User: The target is a bacterial polymerase nucleotidyl transferase domain-containing protein.

Target sequence: MADKLLPYLRALVEQFHPEQVILFGSYAYGEPDEHSDVDLLVVKPVQESRLKDKIAIRAAWWPILLSGSPLSFDLLLANPKEHARRSLAGSAYYKEITEKGLRLV

Starting binder: SEIERLARELMELYRQYQEGRAELDRLDAQGDDSEANQRRIARLEYRALRIWDRMEATAHRLAAAQ

Computed backbone of the complex, before any changes:
């Protein structure tokens, strides 16, 4: 899994310069299977909308889909101020991400 | 062949994805804040997400065929 993830993470960092990338869900603290999505929280300034920013990130991953080792991702985006606020006073779901997740960036 | 068919499908889906991105960029550059334009932007965003889901599925099938 780590070898497959590295190209995606590299492209994300090089093109979008996120402040943090946190792996959560089954790949971080659960039991992933062959159908599990890779869950990432990407902490970066949102340029226009979260949906449009997700669309741009996925466009950067296009060459990697052609590599023959595709992964499926579930992306959660947060502004740095939102991330800070929700880490302190957010939902149980968000606290699980920040407390049990694996910080990759 | 199956590999060639899947590769063509993936390339066509990517072309459609990039067309959606280009249209979103054009609409954003216009700066039209009307509700009608916001609904059009949302429809294009959700269409792009659905195209990407199909691209991932197609990429997995292509990898399995190789």

Every structure and binding effect discussed here is a computational prediction, not a measurement.

Would p.Arg21Asn make a stronger or weaker candidate for binding?

Advisor: Weaker, the predictions suggest. In the binder's first helix, Arg21 lies against target Ile55 and Ala59. Asparagine may be too short to cover them, but the mutant has no reliable modelled pose. The parent stays.

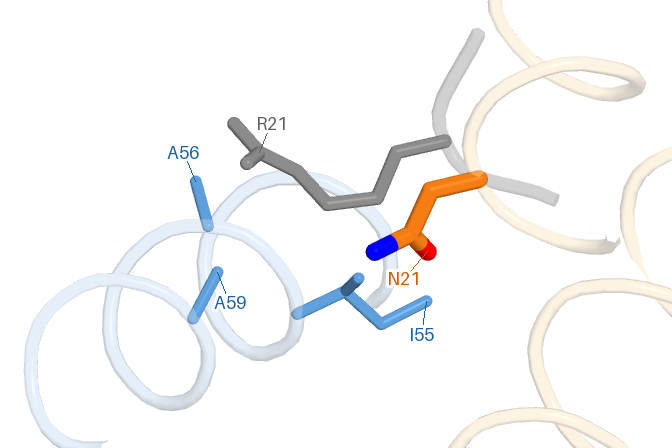
The p.Arg21Asn site near target Ile55 and Ala59, with the old side chain gray, the new one orange and target residues blue. These views use one predicted model apiece and draw its polar contacts as dashes; some don't hold up in repeat predictions, and the text doesn't count them.

User: Describe the predicted effect of p.Tyr14His.

Advisor: Large improvement. Both rings touch target Trp62, so the contacts alone don't explain it; a smaller polar ring may fit better beside the indole. This mutant becomes the parent.

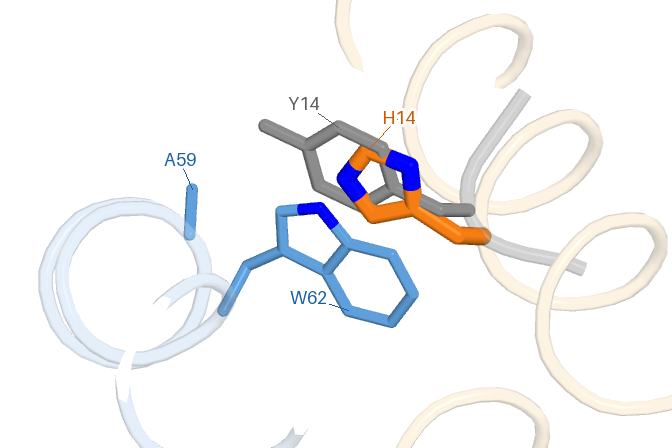
The p.Tyr14His site with target Ala59 and Trp62.

User: Rate p.Ala48Ile + p.Asp53Ser: helps, hurts or neutral?

Advisor: Helps, as modelled. Both sit in the second helix. Isoleucine offers target Ile55 more hydrophobic surface than alanine, while neither residue at 53 steadily contacts the target. Binder Leu24 now reaches target Lys52, and binder Glu56 pairs with target Arg58. Credit can't be divided, and both substitutions carry forward.

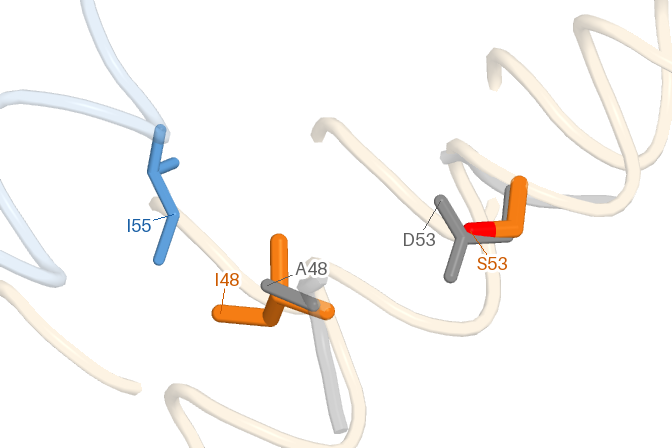
The p.Ala48Ile + p.Asp53Ser sites with target Ile55.

User: Is p.His14Met expected to bind worse?

Advisor: Yes, much worse. Methionine still touches target Trp62, but a flexible chain may replace the flat ring poorly. His14 stays.

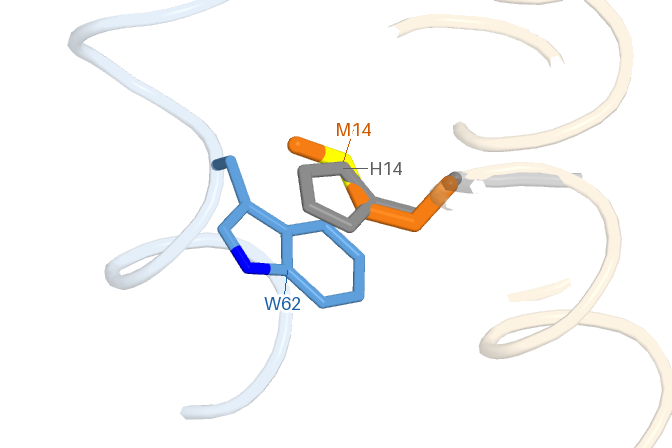
The p.His14Met site with target Trp62.

User: Would p.Arg8Ala + p.Tyr17Phe be stronger or weaker?

Advisor: Stronger, by prediction. Position 8 makes no lasting target contact either way. Phe17 keeps tyrosine's contacts with target Ile55 and Ala59 but loses its hydrogen bond to the Ile55 backbone. Target Lys52 switches its salt bridge from binder Asp25 to Glu45, and binder Leu49 leaves target Leu51. The hydrogen bond seems dispensable, though neither substitution is isolated. Both join the parent.

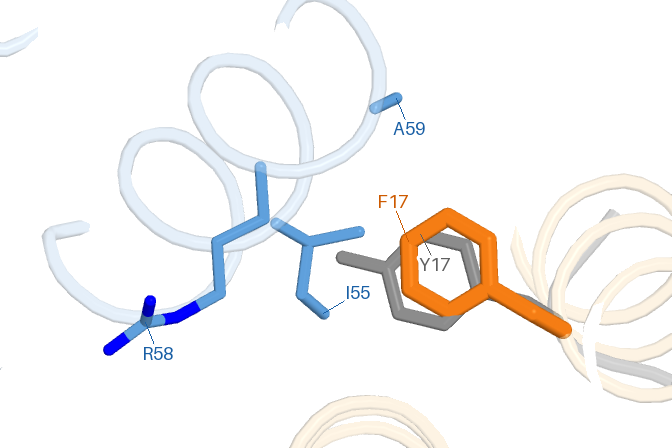
The p.Tyr17Phe site with target Ile55, Arg58 and Ala59.

User: What is predicted for p.Glu45Asp?

Advisor: Decline. Aspartate still touches target Leu51 and Ile55 but loses Lys52, salt bridge included. The charge is unchanged, so reach probably matters. Glu45 stays.

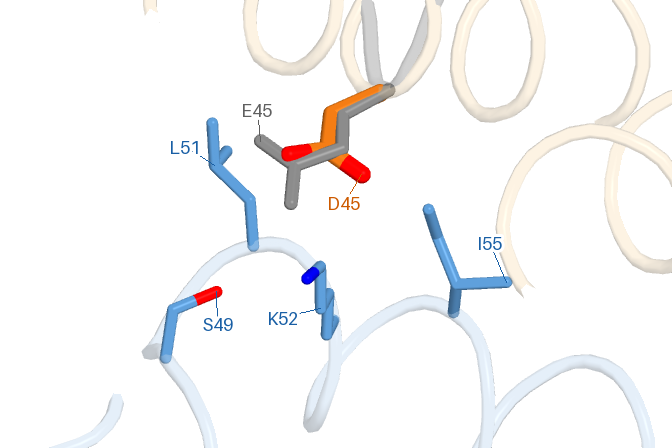
The p.Glu45Asp site with target Leu51, Lys52 and Ile55.

User: Does p.Leu49Phe + p.Glu56Leu help, hurt or do neither?

Advisor: It hurts badly in the model. Binder residue 49 moves from target Lys54 and Ile55 to Arg58. Leu56 still touches target Ser72, but cannot keep glutamate's salt bridge to Arg58 or hydrogen bond to the Phe73 backbone. Binder Tyr46 also loses target Leu51, and Asp25 replaces Glu45 at target Lys52. Either substitution could be responsible; neither is kept.

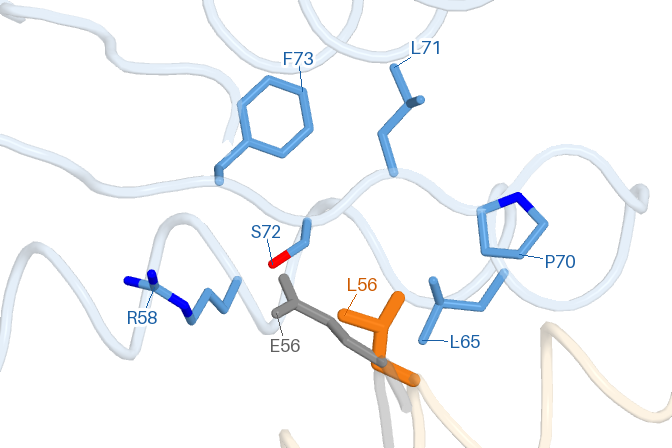
The p.Glu56Leu site with target Arg58, Ser72 and Phe73.

User: Should we expect p.Leu10Met + p.Arg21Lys to bind worse?

Advisor: Yes, worse is the prediction. Met10 keeps target Trp62 and adds Leu65, while Lys21 retains arginine's contacts with target Ile55 and Ala59. The contacts don't account for the decline, and the parent stands.

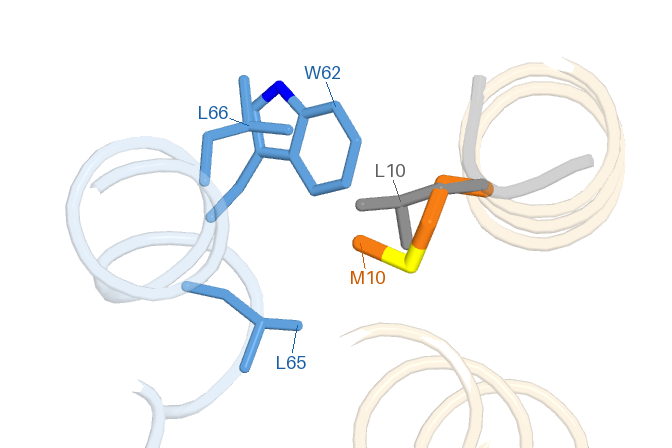
The p.Leu10Met site with target Trp62, Leu65 and Leu66.

User: Is p.Glu45Ser + p.Leu49Ser a stronger or weaker candidate?

Advisor: Weaker, as computed. Ser45 keeps target Leu51 but loses Ile55 and Lys52, which pairs with binder Asp25 instead. Binder Ser49 leaves target Lys54 and only grazes Ile55, and binder Trp52 loses target Trp62. Small polar side chains probably leave this patch poorly covered. Neither carries forward.

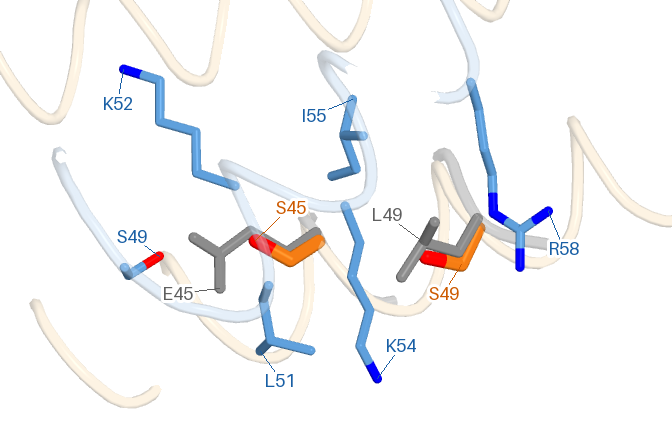
The p.Glu45Ser + p.Leu49Ser sites with target Leu51, Lys52, Lys54 and Ile55.

User: Give a verdict on the modelled effect of p.His14Ile.

Advisor: Decline. Isoleucine touches target Trp62, but binder Leu10 and Met11 no longer do. Binder Phe17 trades target Ile55 for Arg58, and binder Ala63 gains target Gly68. The branched side chain may shift how the helix sits. His14 remains.

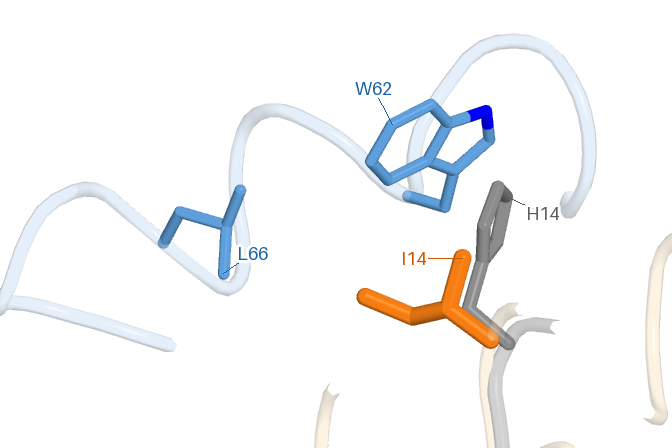
The p.His14Ile site with target Trp62 and Leu66.

User: How does p.His14Leu + p.Phe17Ile rate?

Advisor: It is predicted to hurt greatly. The rings facing target Trp62, Ile55 and Ala59 both become aliphatic, and the resulting pose is too uncertain to read contacts from. The decline fits the other His14 replacements, but Ile17's share is unknown. The parent stays.

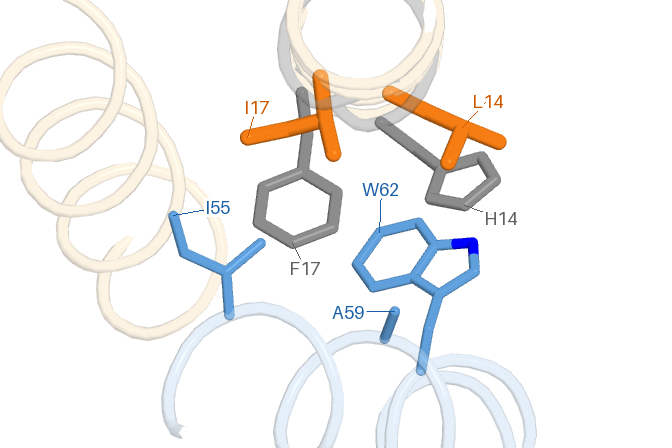
The p.His14Leu + p.Phe17Ile sites with target Ile55, Ala59 and Trp62.

User: Is p.Ile41Arg + p.Glu45Met going to bind worse?

Advisor: No, about equally, by prediction. Binder Ile41 only brushes target Lys52, and arginine puts a like charge near it. Met45 keeps glutamate's contacts with target Leu51, Lys52 and Ile55, while binder Asp25 takes over the salt bridge. Length may matter more than charge at 45, though Arg41 clouds the comparison. The parent is retained.

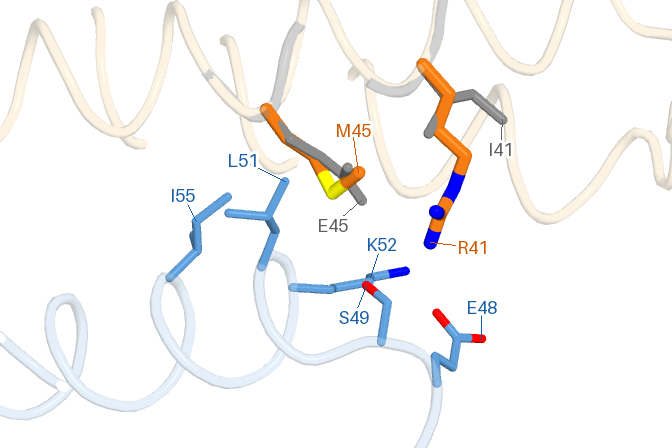
The p.Ile41Arg + p.Glu45Met sites with target Leu51, Lys52 and Ile55.

User: Would p.Glu45Leu + p.Ala59Trp be stronger or weaker?

Advisor: Far weaker in the prediction, with no dependable pose. Leucine cannot form a salt bridge with target Lys52, and tryptophan may crowd the spot where binder Ala59 meets target Leu65 and Pro70. Both explanations are tentative, and neither substitution is kept.

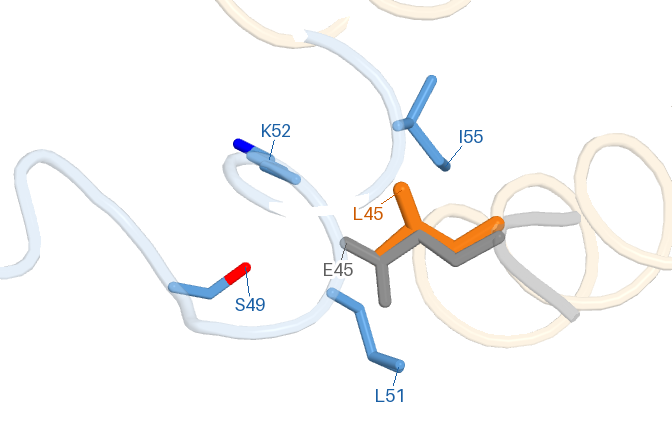
The p.Glu45Leu site with target Leu51, Lys52 and Ile55.

User: Sum up the prediction for p.Phe17Tyr + p.Ile48Leu.

Advisor: Steep decline. Tyr17 restores the hydrogen bond to target Ile55's backbone, and Leu48 touches Ile55 as isoleucine does. However, binder Glu45 cedes target Lys52 to Asp25, and binder Trp52 loses target Trp62. Shape around target Ile55 may matter more than that hydrogen bond. Phe17 and Ile48 stay.

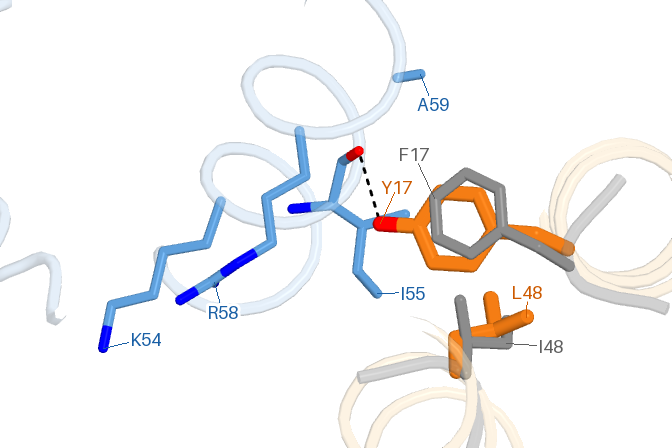
The p.Phe17Tyr + p.Ile48Leu sites with target Ile55, Arg58 and Ala59.

User: Rate p.Trp52Leu: helps, hurts or neutral?

Advisor: Hurts severely, as modelled. Binder Trp52 spans target Arg58, Trp61, Trp62 and Leu65; leucine reaches only Ile55 and Arg58. Binder Met11 loses target Trp62, and Phe17 and Arg21 lose target Ile55. A new hydrogen bond from binder Ser53 to target Arg58 doesn't compensate. The broad indole appears to anchor the interface, and it stays.

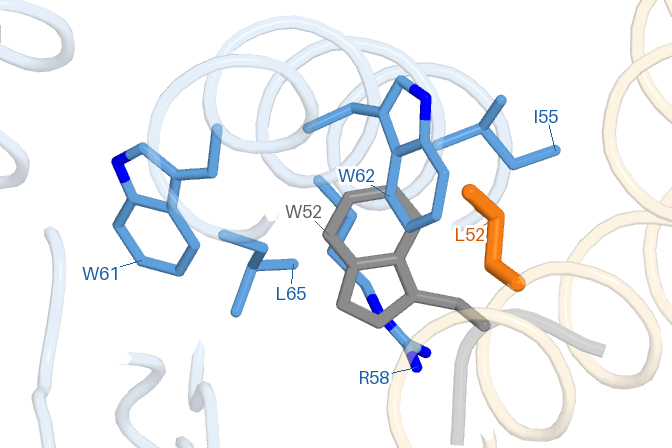
The p.Trp52Leu site with target Arg58, Trp61, Trp62 and Leu65.

User: Is p.Met55Ser + p.His60Gln predicted to bind worse?

Advisor: Yes. Binder Ser55 keeps target Trp62 but loses Leu65. Gln60 keeps target Pro70 and the hydrogen bond to Ser72 but loses Leu71. Binder Met11 leaves target Trp62, while Phe17 shifts from target Ile55 to Arg58 and Trp62. Thinner hydrophobic coverage is a plausible cause, and the parent stands.

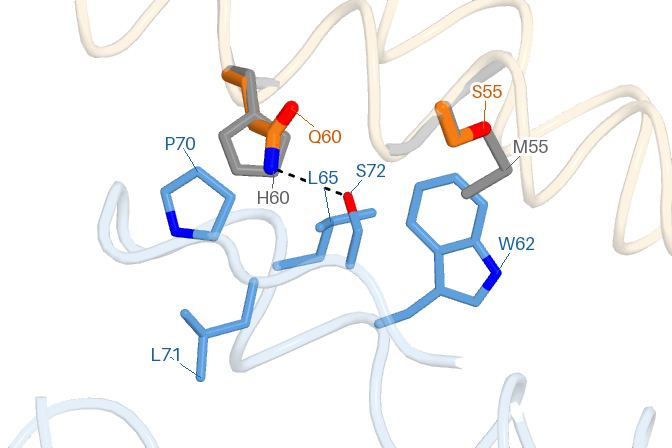
The p.Met55Ser + p.His60Gln sites with target Trp62, Leu65, Leu71 and Ser72.

User: Which design comes out best, and what does this target want?

Advisor: The best carries p.Arg8Ala + p.Tyr14His + p.Tyr17Phe + p.Ala48Ile + p.Asp53Ser. It has a confidently modelled interface and is predicted to bind far better than the start.

Final binder: SEIERLAAELMELHRQFQEGRAELDRLDAQGDDSEANQRRIARLEYRILRIWSRMEATAHRLAAAQ

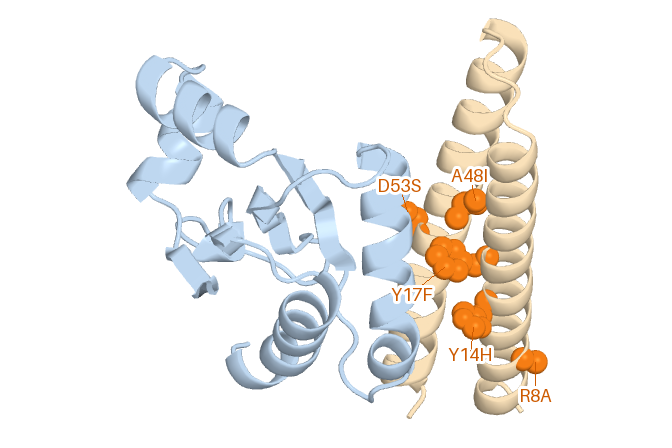
The final complex, with the target pale blue, the binder pale orange and side chains that differ from the start as orange spheres.

The predictions favor close coverage of the target's helical face. Around target Trp62 and Leu65, they favor a broad aromatic at binder 52 and a compact polar ring at 14, supported by Leu10, Met11 and Met55. Around target Ile55, they favor hydrophobic Phe17, Ile48 and Leu49, though these are only tested in combinations, alongside the long Arg21.

Binder 45 seems to need enough length to reach target Lys52. The best design also has acidic Glu56 at target Arg58, and small Ala59 and the His60 ring by target Pro70. The predictions argue against aliphatic residues at 14 and shrinking 21, 45 or 52 and, less certainly, against adding bulk at 59 or removing the charge at 56.